User: The target is a Campylobacter protein containing an antitoxin SocA-like Panacea domain: MLTLIHTFQDKDPDKDFPPELVTRLKLLKLLYYVQGYHLAMFKQEVFKEEIQAWKHGPVVKEVYDWVKNKEDKDLNKELLSNKDLNSLNLHDQQLELITDVLKLYNKYSAYGLRDKTHKEEPWLLTYEEGKNNIITKESLTTFFTPLISR
The starting design is a 92-residue minibinder: MSRYEKYLERIAKEQEKREKMQDRLISKYMGPFLLEHPEYLHLAMKVAATFANGRPELAYRILEEARKASEDEAVKRGLKKIKENLKEEAKQ

Computed backbone of the complex, before any changes:
Amino acid sequence: MLTLIHTFQDKDPDKDFPPELVTRLKLLKLLYYVQGYHLAMFKQEVFKEEIQAWKHGPVVKEVYDWVKNKEDKDLNKELLSNKDLNSLNLHDQQLELITDVLKLYNKYSAYGLRDKTHKEEPWLLTYEEGKNNIITKESLTTFFTPLISR
Amino acid sequence: MSRYEKYLERIAKEQEKREKMQDRLISKYMGPFLLEHPEYLHLAMKVAATFANGRPELAYRILEEARKASEDEAVKRGLKKIKENLKEEAKQ
């Protein structure tokens, strides 16, 4: 998970992460899209952490808890100290997909991505007020599977 | 551009088209009901999304379950009418 977050920072031309809440919320939504497209394309998860359906859209709880409780300089220090970044075991095709997903969705604000996720079946069919239901990998795969077969 | 960029752009364009279809279905068939019963917005969005994504039987089942769960006769009639209108839409 942390290694994937570092990849986003290196590829995102708007490098105001992590000091702003809007940037942090955008990270949560981008992780949802990366996981969904990766499941659709490679039939495998990018990260093992589950995505939950919250009032304000899909959330990786572990990432939310990580960013919510940290000051900006402590967060930057923790990210810079992660030396596993150079030992990433991502294949070229995985990195290319992640980069292309970032390119496609970088034009949206965090608010815009939230609103977009509210119109999508994975959140719509999973969300219940007052609960933190899990958006399943099957739900993600079904929604993000391309319509090319037509 | 990379091979995934064109693929992702095509999928995103199709998703945008389905989102517009969802908005049209809500406006055309659910708007008057939602003015009277705004608490059903999430249900309406589920129904429109599943219908627009080519799963009308799931949309009908969602509507029927909500109709059975309601104790409000005006709500029951409205949900039944929405289902009837969507079935007619599917014939076209």
How does it sit?

Reply: All structures and binding effects here come from computation rather than experiment. The binder's first helix lays Y4, Y7, L8, I11 and A12 along a largely hydrophobic target surface that includes Y37, M41, L97 and L104. Farther along, binder E19 and D23 pair with target K116 and K119. The second helix and following loop meet target E121, W123, L124, L125 and Y127. This design is our initial reference.

User: Take R3K+I11A+D23E. Binder R3 grazes target Q93 and E96, I11 rests on target Y37, and D23 pairs with target K119. Would this mutant bind weaker or stronger?

Reply: Stronger, by prediction, so it becomes the reference. A11 touches both Y37 and L147, E23 keeps the salt bridge, and binder Y4 gains target F42. A smaller residue at 11 may let the helix settle closer, though no substitution is isolated.

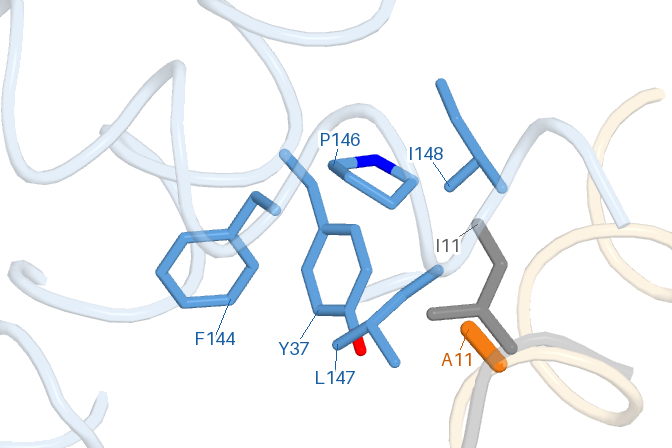
I11A near target Y37 and L147, with old side chains gray, new ones orange and target residues blue. Only one of the repeated predictions is pictured each time, with dashes for its possible hydrogen bonds; some don't hold up in repeat predictions, and the text doesn't count them.

User: How does S2Q+K3R+R18M affect the bound state? S2 hydrogen-bonds to target D100, K3 brushes the same area, and R18 lies near the like-charged target R150.

Reply: It is predicted to be greatly destabilised, with no reliable binding arrangement. Disturbing the N-terminus may outweigh any relief of repulsion, but there are no trustworthy contacts to confirm that.

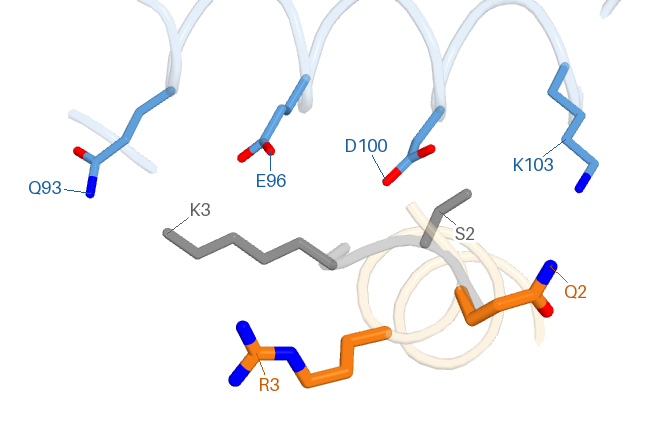
K3R and S2Q overlaid on the reference pose, near target E96 and D100.

User: Predict target engagement for A11R+N53Q. A11 sits against target Y37 and L147, and N53 hydrogen-bonds to target E121.

Reply: Probably far weaker, and the model cannot place the binder with confidence. A long, charged arginine plausibly fits badly in alanine's hydrophobic niche, although N53Q may contribute.

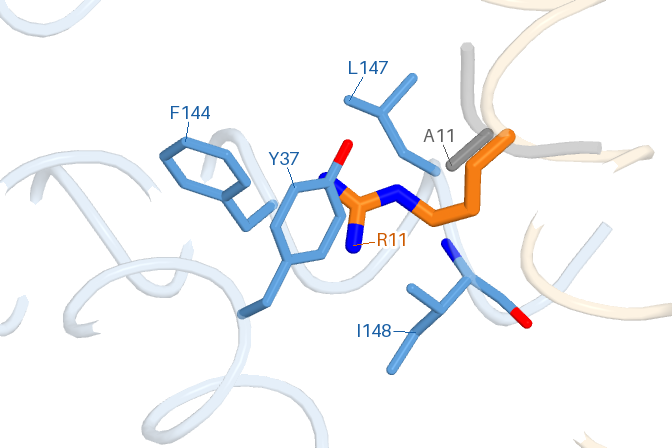
A11R superimposed on the reference pose, beside target Y37 and L147.

User: Is R18K+E19F+Q22E weaker or stronger? R18 neighbours target R150, E19 pairs with target K116, and Q22 hydrogen-bonds to the target backbone at K119.

Reply: Much weaker, the prediction says. F19 lies against K116, K119 and E120 but cannot form a salt bridge, E22 loses the hydrogen bond, and K18 only skims target L147. This charged patch seems to need polar partners.

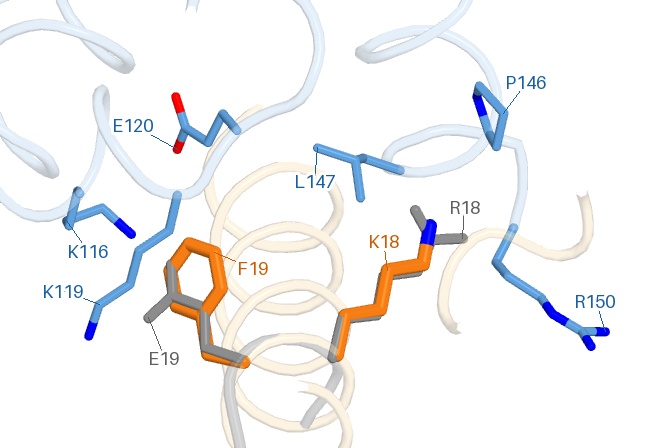
E19F and R18K with target K116, K119, E120 and R150.

User: What does Y7L+A12I do to the bound state? Y7 contacts target M41, while A12 hardly reaches target L104.

Reply: It is stabilised in the model, and this mutant is the new reference. L7 rests on target I148, and I12 reaches L104 and Y105. Binder E5 and L8 also gain L104, and K3 makes a backbone hydrogen bond to target D100. Fuller hydrophobic packing is the likely reason, with the credit unresolved between the substitutions.

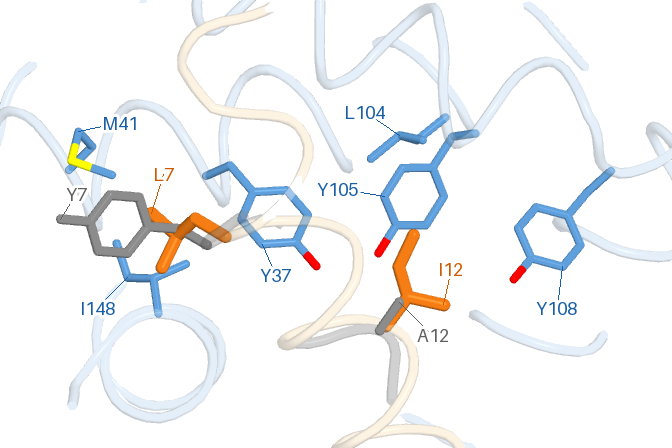
A12I and Y7L among target M41, L104, Y105 and I148.

User: What engagement would you expect from Y4L+N53Q+L58Y? Y4 lies across target M41, E96, L97 and D100, N53 bonds to target E121, and L58 grazes target L125.

Reply: Probably weaker. L4 loses D100, as does binder K3, and Q53 loses its hydrogen bond, while Y58 adds nothing evident. Either polar loss could matter.

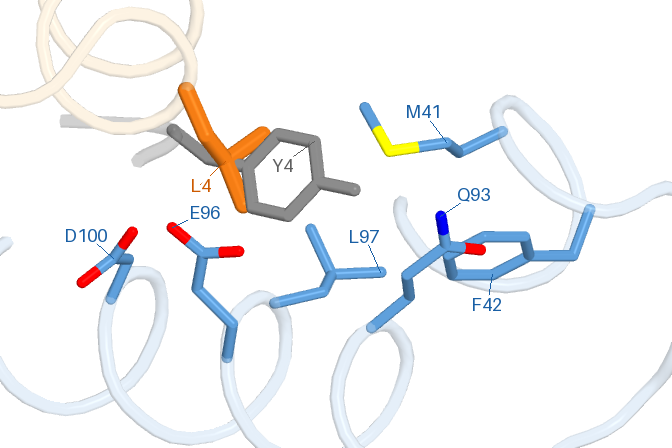
Y4L beside target M41, E96, L97 and D100.

User: Would E9Q+A11L bind weaker or stronger? E9 touches target L104, and A11 sits between target Y37 and L147.

Reply: Weaker, as computed. Q9 keeps L104, but L11 trades Y37 for target I148, which binder L7 loses. That suggests leucine crowds this spot, though E9Q is not cleared.

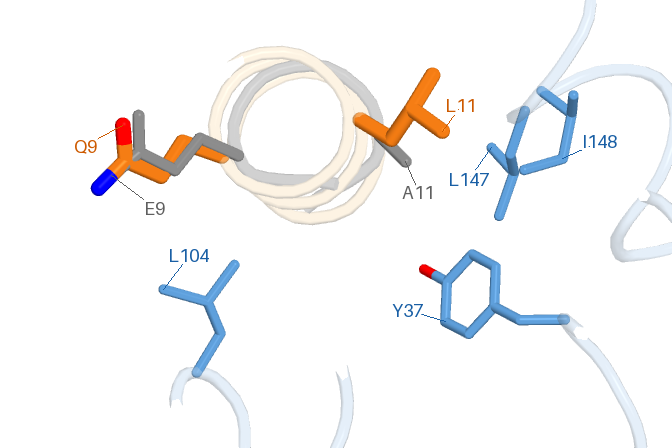
A11L and E9Q with target Y37, L104, L147 and I148.

User: How would you characterise the bound state with L7F+Q15R? L7 rests on target I148, and Q15 on target F143.

Reply: Predicted to be destabilised. R15 hydrogen-bonds to target Y37 and spreads over F143, F144 and L147, but F7 finds no lasting partner and binder K3's backbone bond moves from target D100 to E96. The helix may be seated less well.

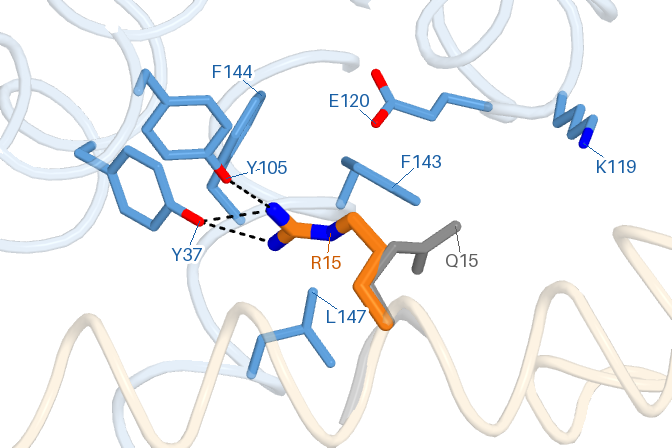
Q15R near target Y37, F143, F144 and L147.

User: Predict engagement for K3R+L7E+K81E. K3 touches target E96 and D100, L7 touches target I148, and K81 has no consistent contact.

Reply: Probably weaker. R3 bonds to E96 instead of D100, E7 merely brushes target M41, and E81 stays uninvolved. A carboxylate is presumably a poor replacement for leucine's hydrophobic contact.

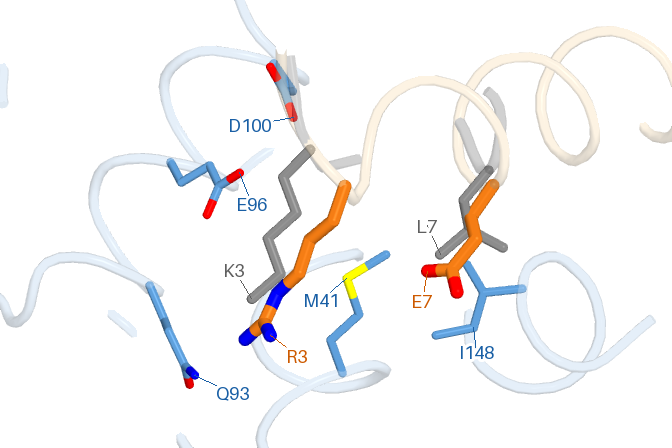
K3R and L7E with target M41, E96, D100 and I148.

User: Is R10K+R55K weaker or stronger? R10 lies against target R150, and R55 forms a salt bridge with target E121.

Reply: Probably neither; the predictions are roughly equal, and the reference stays. K55 preserves the bridge, while K10 nearly lets go of R150, suggesting that contact is worth little.

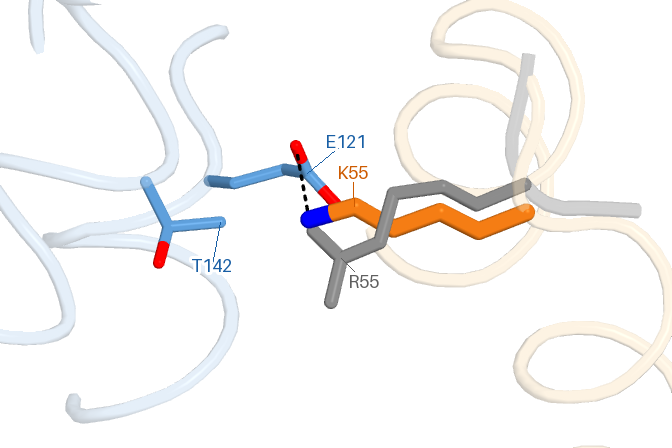
R55K beside target E121 and T142.

User: What happens to the bound state with L7A+L8Y+N53H? L7 meets target I148, L8 nestles among target Y37, L97, D100, V101 and L104, and N53 bonds to target E121.

Reply: The model has it destabilised. Y8 reaches M41 and I148 but loses V101, A7 gives up I148, and H53 loses the hydrogen bond. Binder K3 also detaches, so tyrosine's bulk may be displacing the start of the helix.

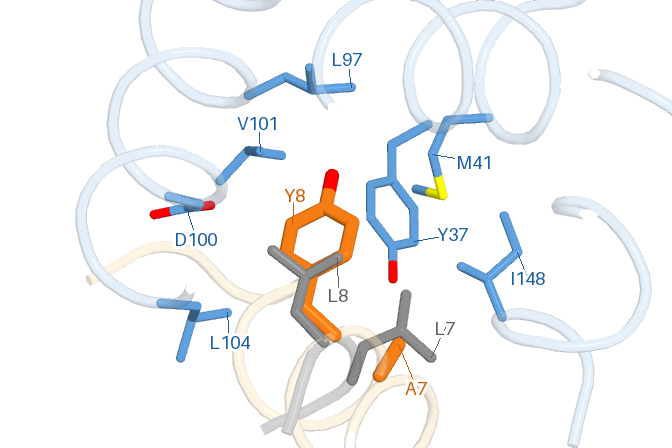
L8Y and L7A amid target Y37, M41, V101, L104 and I148.

User: And engagement with A11V+E14A? A11 touches target Y37 and L147, and E14 also touches L147.

Reply: Essentially no change is predicted, so the reference stands. V11 keeps both partners, A14 loses contact, and binder Q15 shifts from target F143 to L147. Valine apparently still fits, and E14 looks dispensable, unless the effects cancel.

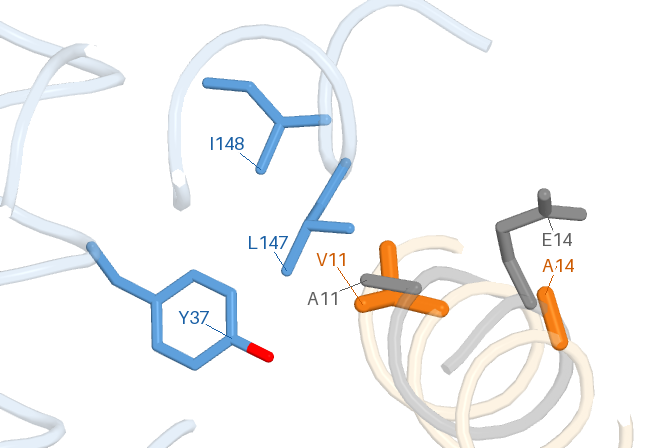
A11V and E14A near target Y37, L147 and I148.

User: Would E5D+E9L be weaker or stronger? E5 makes a backbone bond to target D100 and a salt bridge to K103, and both glutamates touch target L104.

Reply: Predicted far weaker, with no dependable docking. The shorter aspartate may miss K103 and is less favourable in a helix, but E9L could also be responsible.

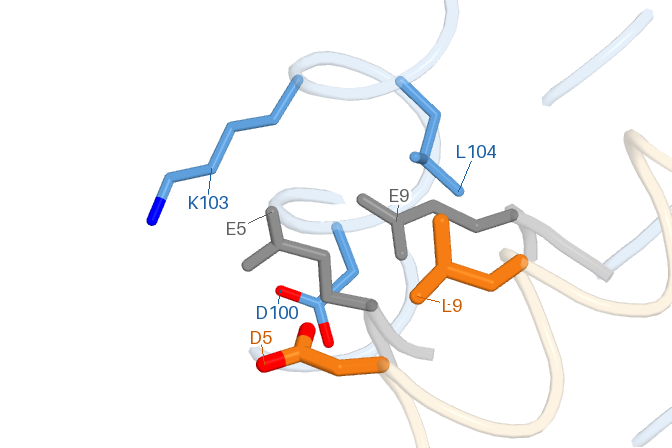
E5D and E9L with target D100, K103 and L104.

User: How does S2R+L7F+N53K alter the bound state? S2 skims target D100 and K103, L7 meets target I148, and N53 bonds to target E121.

Reply: It is computed to be less stable. R2 and K53 form salt bridges with D100 and E121, and F7 touches target M41 and I148. However, R2 approaches the positive K103, and binder H42 and T50 lose packing on target L124 and E121, respectively. Those costs may outweigh the new bridges.

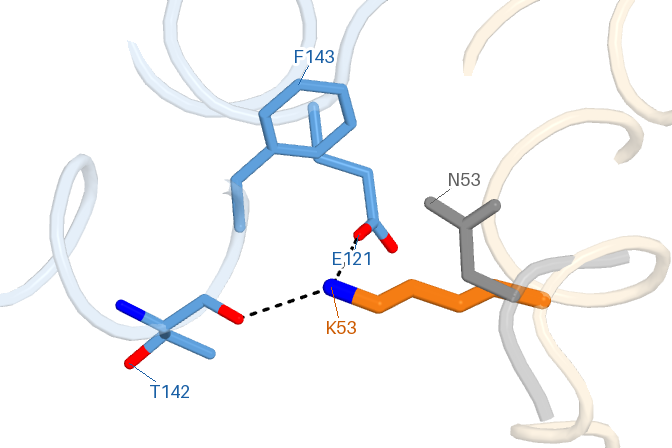
N53K near target E121, T142 and F143.

User: Predict engagement for L7K+E9K+T50K. L7 contacts target I148, E9 target L104, and T50 target E121 and L125.

Reply: Probably weaker. The lysines keep those contacts, and K50 pairs with E121, but binder R55 loses that pairing and K3 loses its bond to target D100. The new bridge seems only to replace an old one, while K7 brings charge to a hydrophobic surface.

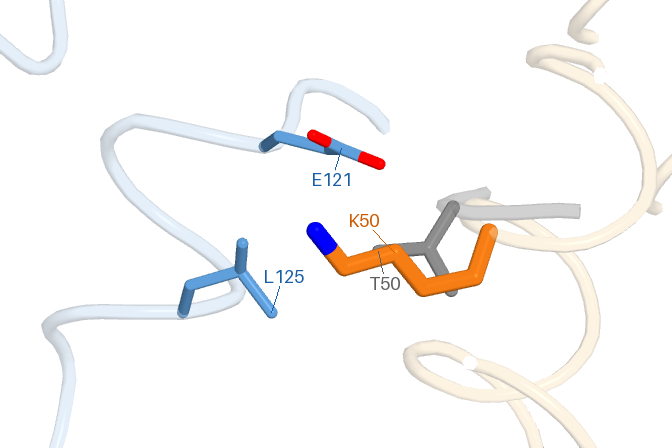
T50K beside target E121 and L125.

User: Is S2K+Q15Y weaker or stronger? S2 lies loosely by target D100 and K103, and Q15 rests on target F143.

Reply: Weaker in the prediction. Y15 hydrogen-bonds to target E120 and the K116 backbone, but binder E19 switches its salt bridge from K116 to K119. That rearrangement, or repulsion between K2 and K103, could account for it.

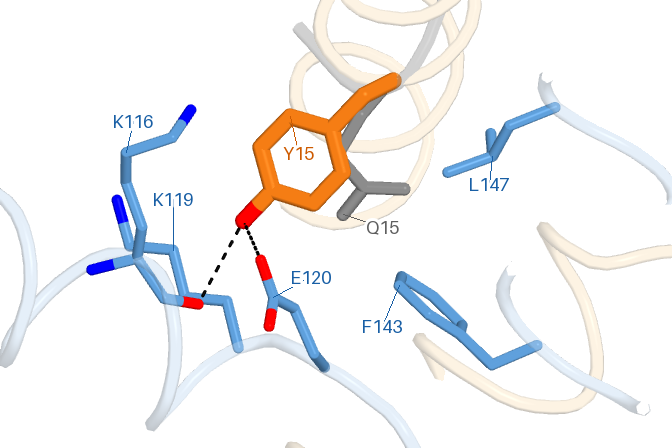
Q15Y among target K116, K119, E120 and F143.

User: What is the impact of R10K+R55Q on the bound state? R10 touches target R150, and R55 pairs with target E121.

Reply: It is predicted to be about unaltered, and the reference is kept. K10 drifts away and Q55 only grazes E121. Since lysine and glutamine fare alike at 55 alongside R10K, this salt bridge appears to add little.

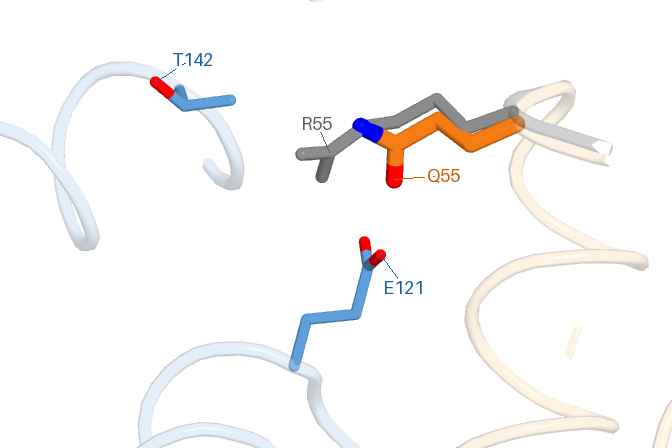
R55Q near target E121 and T142.

User: What engagement follows from Y4I+Q15Y+K46Y? Y4 spans target M41, E96, L97 and D100, Q15 touches target F143, and K46 lies on target L124 and L125.

Reply: Far weaker is the prediction. Y46 keeps both leucines and Y15 again bonds to target E120, but I4 and binder K3 lose D100, and binder A11 leaves target Y37. The echo of Y4L suggests tyrosine helps seat the helix, though neither mutant isolates it.

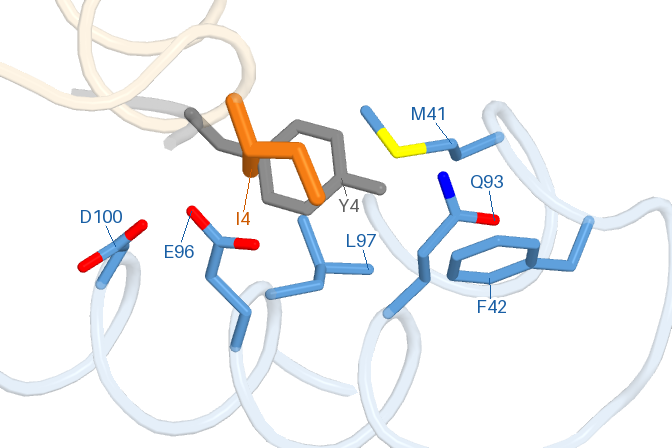
Y4I with target M41, Q93, E96, L97 and D100.

User: Which design is best overall?

Reply: The one carrying R3K+Y7L+I11A+A12I+D23E, which has a confidently modelled interface and is predicted to bind far better than the start: MSKYEKLLERAIKEQEKREKMQERLISKYMGPFLLEHPEYLHLAMKVAATFANGRPELAYRILEEARKASEDEAVKRGLKKIKENLKEEAKQ

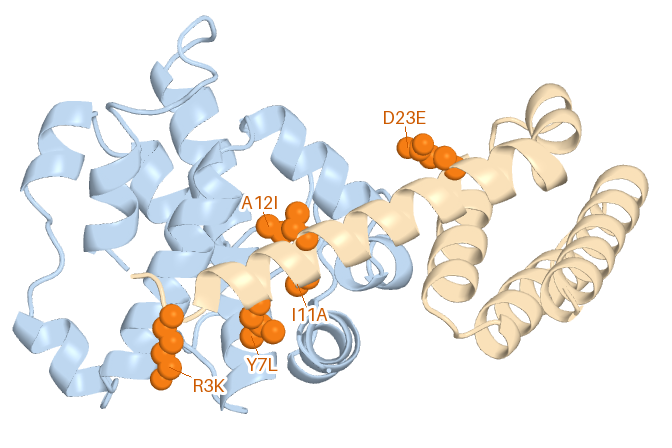
The final complex, with the target pale blue, the binder pale orange and side chains that differ from the start as orange spheres.

User: What does this target want from a binder?

Reply: The predictions favor a closely fitted first helix, with tyrosine at binder position 4, leucines at 7 and 8, alanine or valine at 11, and isoleucine at 12. These cover target Y37, M41, L97, L104, Y105, L147 and I148.

They also favor keeping the polar contacts at either end: backbone bonds from binder positions 3 to 5 to target D100, glutamate at 5 for target K103, and acids at 19 and 23 with glutamine at 22 for target K116 and K119. On the second helix, binder H42, K46, T50 and N53 cover the target surface from E121 to Y127. Binder positions 10, 14 and 55 appear more forgiving.

The predictions argue against bulk at 8, 11 or 15, charge at 7 or 11, an aromatic at 19, and extra salt bridges that displace existing contacts. Because every mutant combines substitutions, each of these preferences remains an inference.